Target, a bacterial HTH hxlR-type domain-containing protein: MIIDNSEMVFQIEEQQFHCAMDVTMHFIGGKWKTVVLWYLRNDKKRFSELKAHMPQITEKMLSIQLKQLEEDGLVNRVVYTSKPPLRVEYSLTEFGKTLLPLLNEIAGWGRKTGTEKGKIIKARE

Starting design, a 91-residue minibinder: QKISEKNKAEFKKLIDTIEAPDNDDDKAKIIAQLKAVASNFIKNPDDANAFAELAYYGYIIGDDDSHEKVWDKASDKVKAFFEDLYDFMQQ

A model of the two together, with the target as the first chain:
């Protein structure tokens, strides 16, 4: 972006981003991050509950997405049990919650587009 | 069943050293590393494997559903070993 006739960039720690959209895609880019955040919008969830909403994602891929979201400060990972077996829950951080208006707009566009370009059918069992 | 302090420290070091994968890592390789260290204090190979899987799902991935499934099928000996490790990890 250009400010005062100079090309400017965002810098977060050691990484630079050429524009605002580049910053956004760093945090929520890819197929699964926005979907994970969407299913955390109303309440905390266990890994298995998130997996059930996204049957196409592998367990390994979901773990990677959750770890990256945690590392980027968008998701909390909390262990609730004092003894095994371990129970772990995921929730949005306060920073993660700032994405909710954007996620609602994305979901609205997706719903409209999916209905207009395709059709709604029963999910496979 | 109790794990020696030396073996608990060695296992914790391995858990702390294994990076959670950002890509498609070989699950079997990680479980094999965990099992190899577990075999120092668990002589039954199936029990050592179950212990390694509990650590993998509980500490490496955080997949509590798979962790619970392994726990439910694990022998009482494996459960006791894992509880001993868990208590050590909480320090």
């Amino acid at each position: 972006m250009i400010i005062d006739n100079s090309e400017m960039v965002f810098q977060i720690e050691e990484q630079q981003f050429h524009c605002a959209m580049d910053v956004t895609m760093h945090f929520i880019g890819g197929k699964w991050k926005t979907v994970v955040l969407w299913y955390l919008r109303n309440d905390k969830k266990r890994f298995s509950e998130l997996k059930a909403h996204m049957p196409q994602i592998t367990e390994k891929m979901l773990s990677i997405q959750l770890k990256q979201l945690e590392e980027d400060g968008l998701v909390n990972r909390v262990v609730y049990t004092s003894k095994p077996p371990l129970r772990v829950e995921y929730s949005l951080t306060e920073f993660g919650k700032t994405l909710l208006p954007l996620l609602n707009e994305i979901a609205g566009w997706g719903r409209k587009t999916g209905t207009e370009k395709g059709k709604i059918i029963k999910a496979r069992e | 069943q109790k794990i020696s302090e030396k073996n608990k420290a060695e296992f914790k070091k391995l858990i702390d050293t294994i990076e959670a994968p950002d890509n498609d890592d070989d699950k079997a390789k990680i479980i094999a590393q965990l099992k190899a260290v577990a075999s120092n204090f668990i002589k039954n190979p199936d029990d050592a494997n179950a212990f390694a899987e509990l650590a993998y799902y509980g500490y490496i991935i955080g997949d509590d559903d798979s962790h619970e499934k392994v726990w439910d099928k694990a022998s009482d000996k494996v459960k006791a070993f894992f509880e001993d490790l868990y208590d050590f990890m909480q320090q």

The target site combines helical residues (Phe47, Ser48, Glu59, Lys60, Ser63, Ile64), strand residues (Arg77, Val88, Tyr90), the loop residue Arg46 and a loop from Thr81 to Arg87. All structures and effects here are computed, and real binding may differ.

Substitutions are always in the binder, and each variant is compared with the baseline, the best design so far. The first baseline is the starting design, which has no reliable placement on the target, so its contacts are unknown.

## Variant 1

What do Asn23Met, Ile61Asn and Gly62Ile do in the binder's loops?

Prediction: Binding is expected to stay about level. The binder's placement remains uncertain, and the baseline stands.

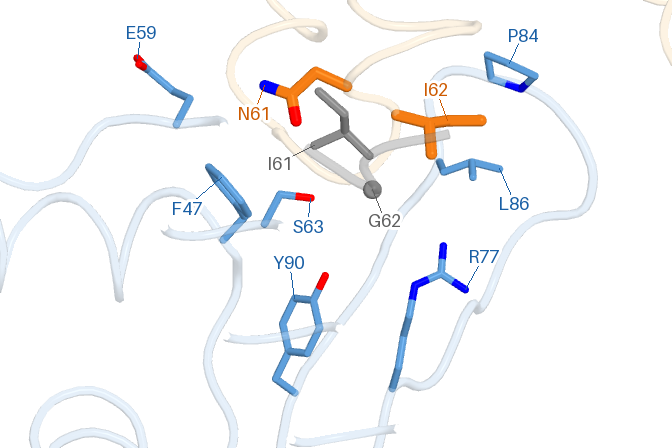
Ile61Asn and Gly62Ile with target residues including Phe47, Glu59 and Arg77; old side chains are gray, new ones orange and target residues blue. These views use one predicted model apiece and draw its polar contacts as dashes; some don't hold up in repeat predictions, and the text doesn't count them.

## Variant 2

What happens with Gly62Ile alone?

Prediction: Little change in binding is predicted. Ile62 rests against target Arg77 and Val88, but this hydrophobic contact apparently adds little and is not carried forward.

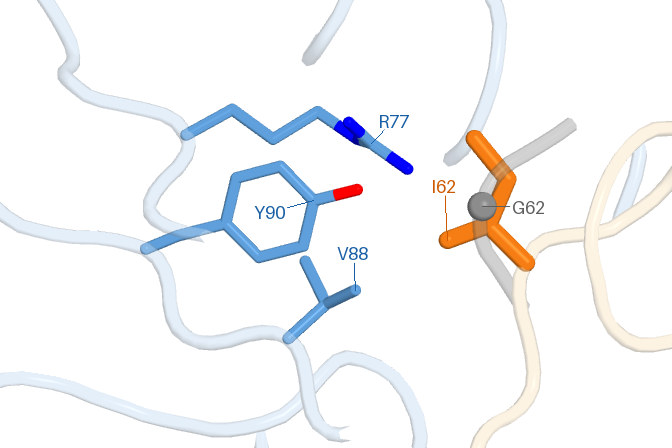
Gly62Ile with target Arg77, Val88 and Tyr90.

## Variant 3

How do Gly58Ile in helix 3, Asp63Tyr in the next loop and Asp64Tyr in helix 4 fare?

Prediction: Trading a glycine and two acids for bulkier residues is predicted to diminish binding. No dependable contacts emerge to explain why.

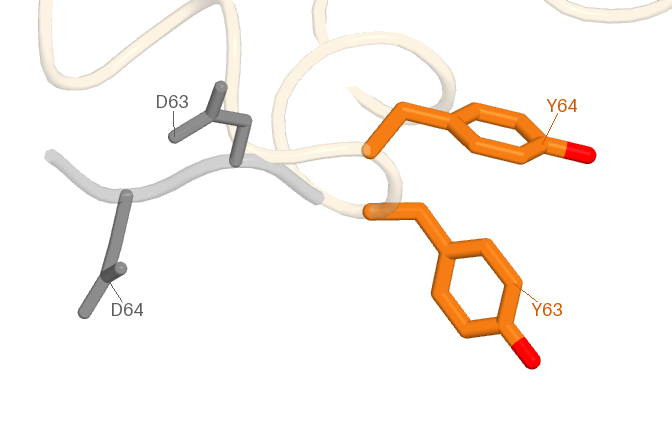
Asp63Tyr and Asp64Tyr, with the old binder laid onto the new pose and no target residue close enough to draw.

## Variant 4

What follows from Asp26Tyr, which replaces an acid with a ring in helix 2?

Prediction: This substitution is predicted to diminish binding. With neither design reliably placed, the cause is unclear.

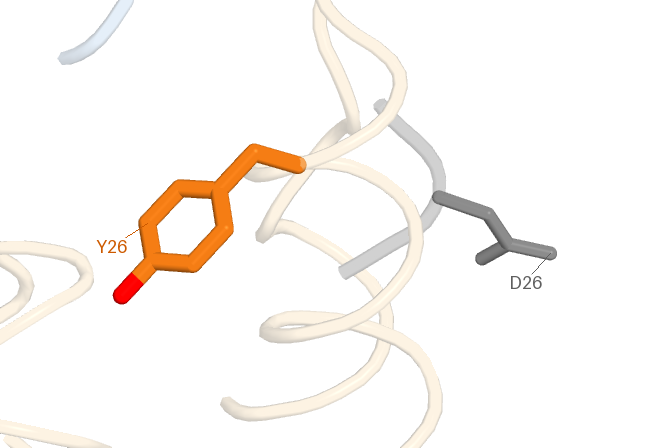
Asp26Tyr, with the old binder laid onto the new pose and no target residue close enough to draw.

## Variant 5

How does the binder respond to Asp65Asn in helix 4 and Tyr86Ile in helix 5?

Prediction: The pair is predicted to diminish binding. A charge and a ring go together, and without a settled placement neither loss can be singled out.

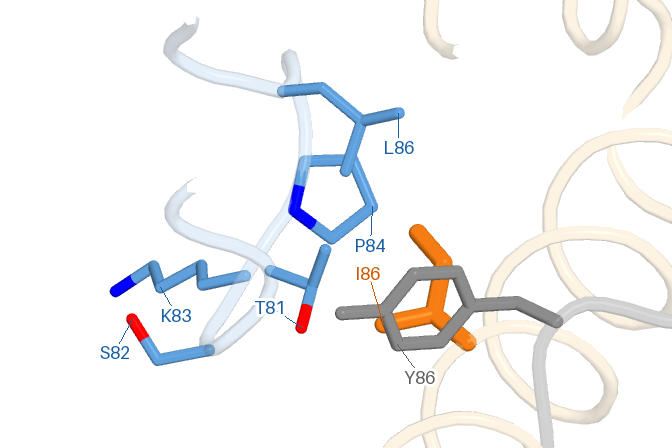
Tyr86Ile with target Thr81, Ser82, Lys83, Pro84 and Leu86.

## Variant 6

What about Asp22Leu in a loop, Asp24Lys in helix 2 and His67Tyr in helix 4?

Prediction: Together they are predicted to diminish binding. The binder becomes less negative, but no trustworthy contacts link that to the result.

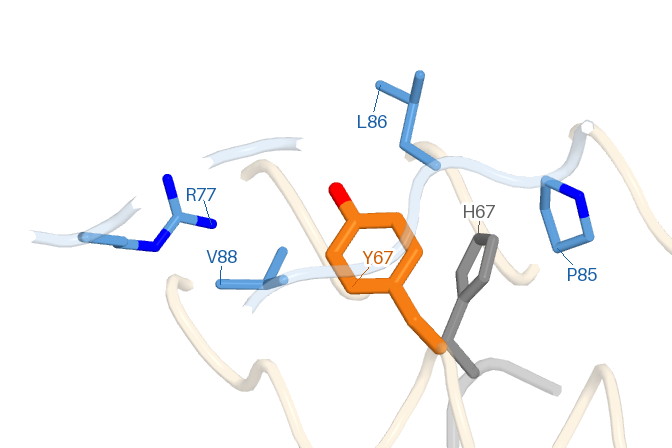
His67Tyr with target Arg77, Pro85, Leu86 and Val88.

## Variant 7

What if Asp26Gly and Ile61Asp move an acid from helix 2 to a loop?

Prediction: Modelled binding is essentially unchanged. Placement is still uncertain, and the starting design remains the baseline.

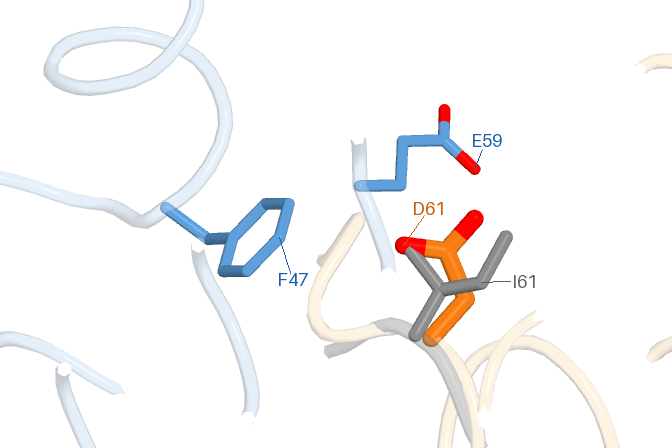
Ile61Asp with target Phe47 and Glu59, the old binder laid onto the new pose.

## Variant 8

What comes of Glu68Gln, which removes a charge in helix 4, with Tyr86Trp, which enlarges a ring in helix 5?

Prediction: These are predicted to boost binding, and both enter the baseline. The binder now has a defined position, with Gln68 against target Pro85. Its Trp86 contacts target Val79, Ser82, Lys83, Pro84 and Leu86, and hydrogen bonds to the Ser82 backbone. The broad indole plausibly suits this loop, though Gln68 may share the credit.

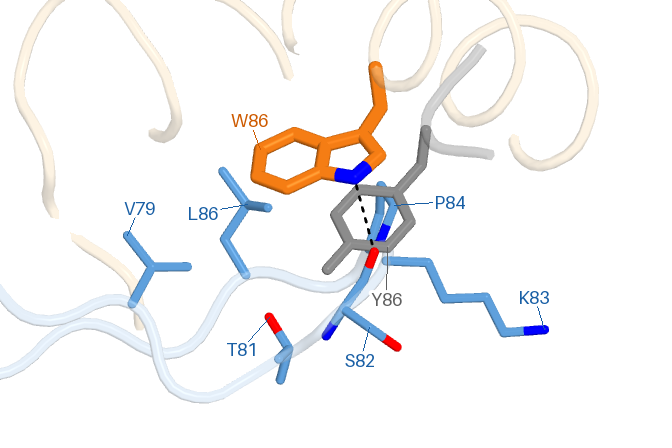
Tyr86Trp with target Val79, Thr81, Ser82, Lys83, Pro84 and Leu86.

## Variant 9

Binder Ala20 grazes target Lys60, Gly62 brushes target Phe47 and Tyr90, and Trp71 lies against target Pro84 and Pro85. What do Ala20Leu, Gly62Glu and Trp71Tyr do?

Prediction: The combination is predicted to diminish binding sharply, and the defined placement is lost. Prolines stack well against aromatic faces, so shrinking Trp71 is one possible cause.

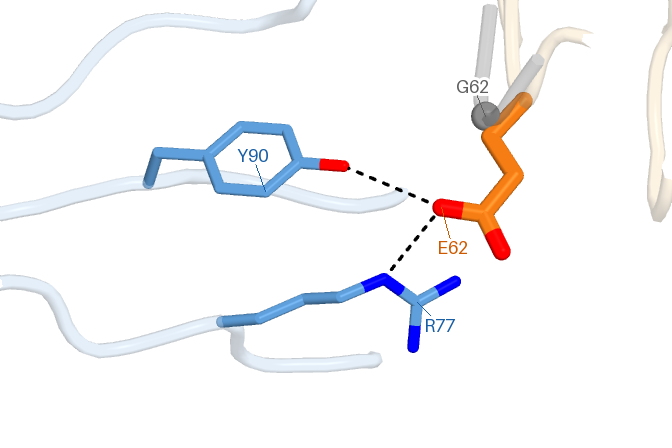
Gly62Glu with target Arg77 and Tyr90.

## Variant 10

Binder Glu83, in helix 5, touches target Pro84. How does Glu83Trp fare?

Prediction: On its own, it is predicted to diminish binding, and placement becomes uncertain. Binder Trp71 and Trp86 already flank that proline, perhaps leaving no room for another indole.

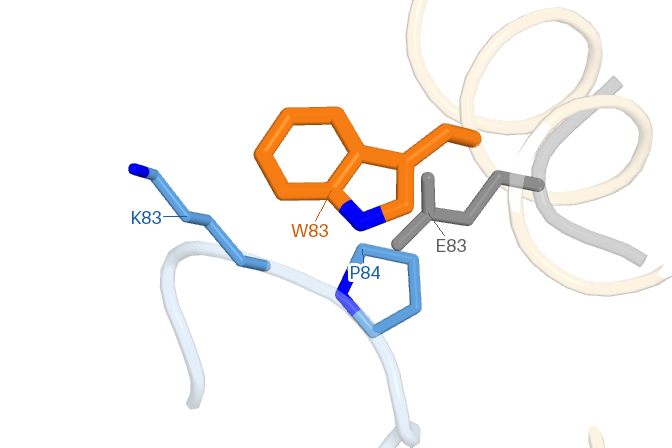
Glu83Trp with target Lys83 and Pro84.

## Variant 11

Binder Asp63 touches target Phe47 near the like-charged Glu59, and binder Glu83 touches target Pro84. The binder's Asp64 contacts target Arg87, forms a salt bridge with Arg46 and hydrogen bonds to the Val88 backbone. What follows from Asp63Ala, Asp64Glu and Glu83Asp?

Prediction: The set is predicted to diminish binding greatly, leaving no reliable placement. Any relief of repulsion at position 63 seems outweighed. Glu64 may be too long to reproduce aspartate's polar contacts, but its effect is not isolated.

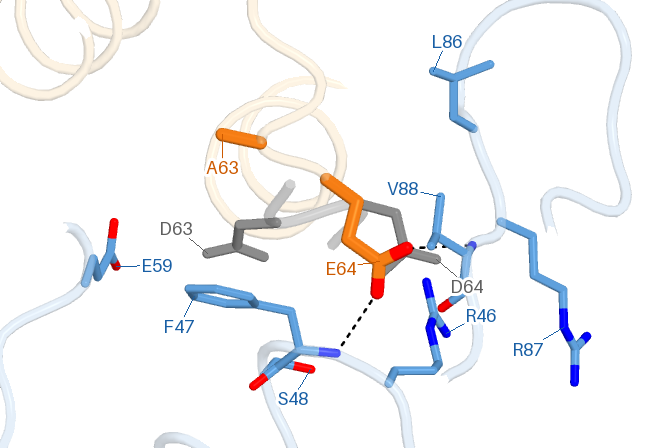
Asp63Ala and Asp64Glu with target residues including Arg46, Phe47, Glu59 and Val88.

## Variant 12

Binder Ala20 lightly touches target Lys60, Gly62 skims target Phe47 and Tyr90, and Asp72 in helix 4 has no steady partner. What do Ala20Leu, Gly62Glu and Asp72Phe do?

Prediction: This trio is predicted to boost binding greatly and joins the baseline. Leu20 settles against target Lys60 and Ile64, Glu62 forms a salt bridge with target Arg77, and Phe72 meets target Pro85.

Elsewhere, binder Lys27 pairs with target Glu59, Asp64 reaches target Leu86, and Gln68 hydrogen bonds to target Arg46. Hydrogen bonds from the binder's Ile60 backbone and Asp65 to target Ser63 and Ser48, respectively, disappear.

Added nonpolar contact and complementary charge probably both help. Variant 9 shares two of these substitutions, so the contrast points to keeping Trp71, adding Phe72, or both.

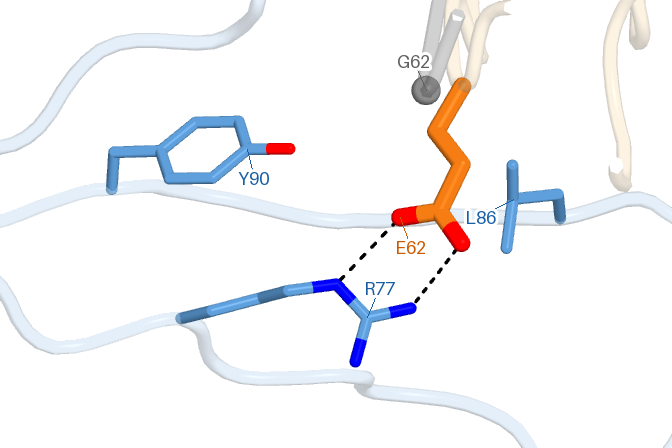
Gly62Glu with target Arg77, Leu86 and Tyr90.

## Variant 13

Binder Ile60 grazes target Ser63, while Asp64 engages target Arg46, Leu86, Arg87 and the Val88 backbone. The binder's His67 touches target Pro85 and Leu86, hydrogen bonding to the latter's backbone. What happens with Ile60Ala, Asp64Phe and His67Trp?

Prediction: The three are predicted to diminish binding severely, and placement is no longer dependable. Phenylalanine cannot supply aspartate's salt bridge or side-chain hydrogen bond, and Trp67 may crowd the loop. Their separate effects are unknown.

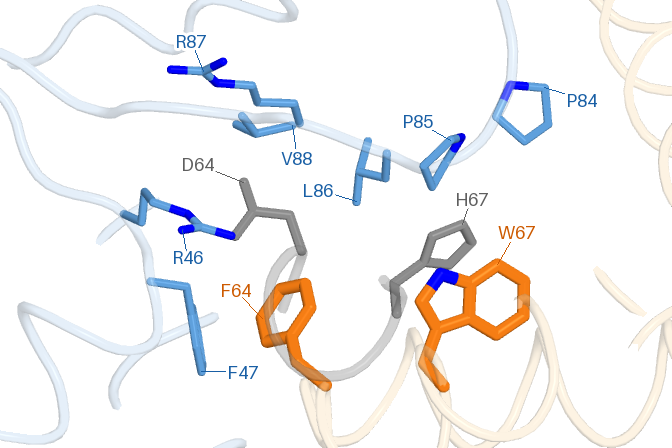
Asp64Phe and His67Trp with target residues including Arg46, Pro85, Leu86 and Val88, the variant laid onto the earlier design's pose.

## Variant 14

Binder Tyr57, in helix 3, makes only glancing contact with target Glu59 and Leu86. What does Tyr57His do?

Prediction: The smaller ring is predicted to boost binding and is carried forward. His57 only brushes target Leu86, which binder Glu62 now contacts too. Target Glu59 loses its salt bridge with binder Lys27 and its hydrogen bond with binder Tyr56. The interface may settle more comfortably, but these contacts do not clearly explain the gain.

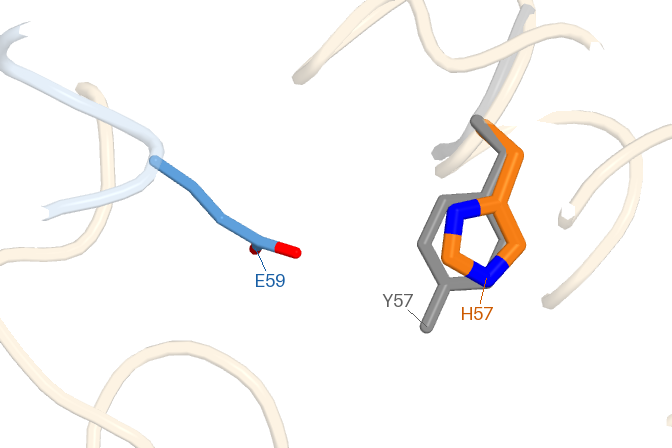
Tyr57His with target Glu59.

## Variant 15

Binder Asn44, in a loop, has no lasting target contact, while Trp71 rests on target Pro84 and Pro85. How do Asn44Asp and Trp71Tyr fare?

Prediction: The pair is predicted to diminish binding. Asp44 finds no steady partner either, and Tyr71 touches both prolines, possibly over a smaller area.

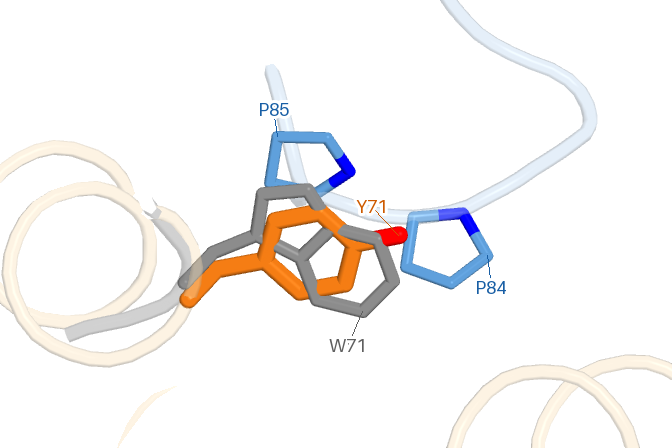
Trp71Tyr with target Pro84 and Pro85.

## Variant 16

What does Trp71Tyr do alone at the same two target prolines?

Prediction: By itself it is predicted to diminish binding, so Trp71 stays. Tyrosine keeps both contacts, suggesting that the breadth of the ring matters. This fits variants 9 and 15 as well.

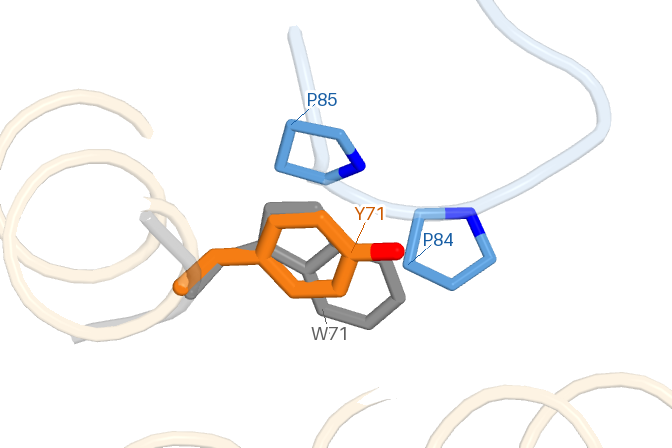
Trp71Tyr with target Pro84 and Pro85.

## The final design

Variant 14 is the best overall, combining Ala20Leu, Tyr57His, Gly62Glu, Glu68Gln, Asp72Phe and Tyr86Trp. It is predicted to bind far better than the starting design, with a confidently modelled interface.

Final sequence: QKISEKNKAEFKKLIDTIELPDNDDDKAKIIAQLKAVASNFIKNPDDANAFAELAYHGYIIEDDDSHQKVWFKASDKVKAFFEDLWDFMQQ

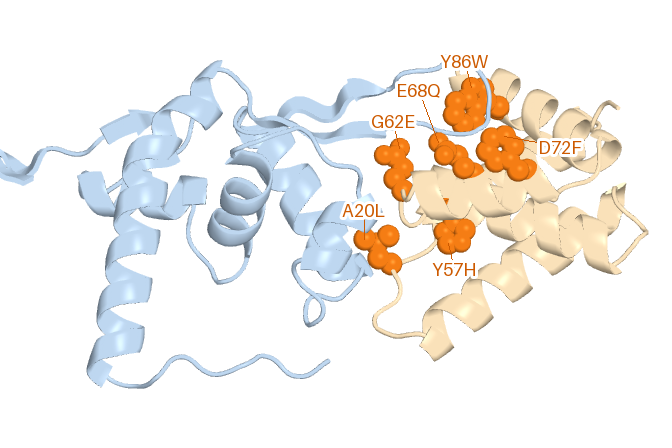
The whole final complex, with the target pale blue, the binder pale orange and side chains that differ from the start as orange spheres.

## What this target wants

The predictions favor aromatic faces around the target's proline loop. Binder Trp71 covers both prolines, Phe72 meets Pro85, and Phe82 and Trp86 meet Pro84. Polar groups complete the fit: binder His67 and Gln68 hydrogen bond to the target's Leu86 backbone, and Trp86 to its Ser82 backbone.

They also favor acids opposite the target's basic residues: binder Asp64 and Asp65 at Arg46, Glu62 at Arg77 and Asp22 at Lys60. Nonpolar binder residues cover the helices, with Leu20 at target Lys60 and Ile64, and Ile61 at target Phe47. At binder position 57, histidine is preferred to tyrosine.

The clearest substitutions to avoid are Trp71Tyr and Glu83Trp, each predicted to diminish binding alone. Replacing binder Asp64 also looks risky, even with glutamate, although that evidence comes only from combined substitutions.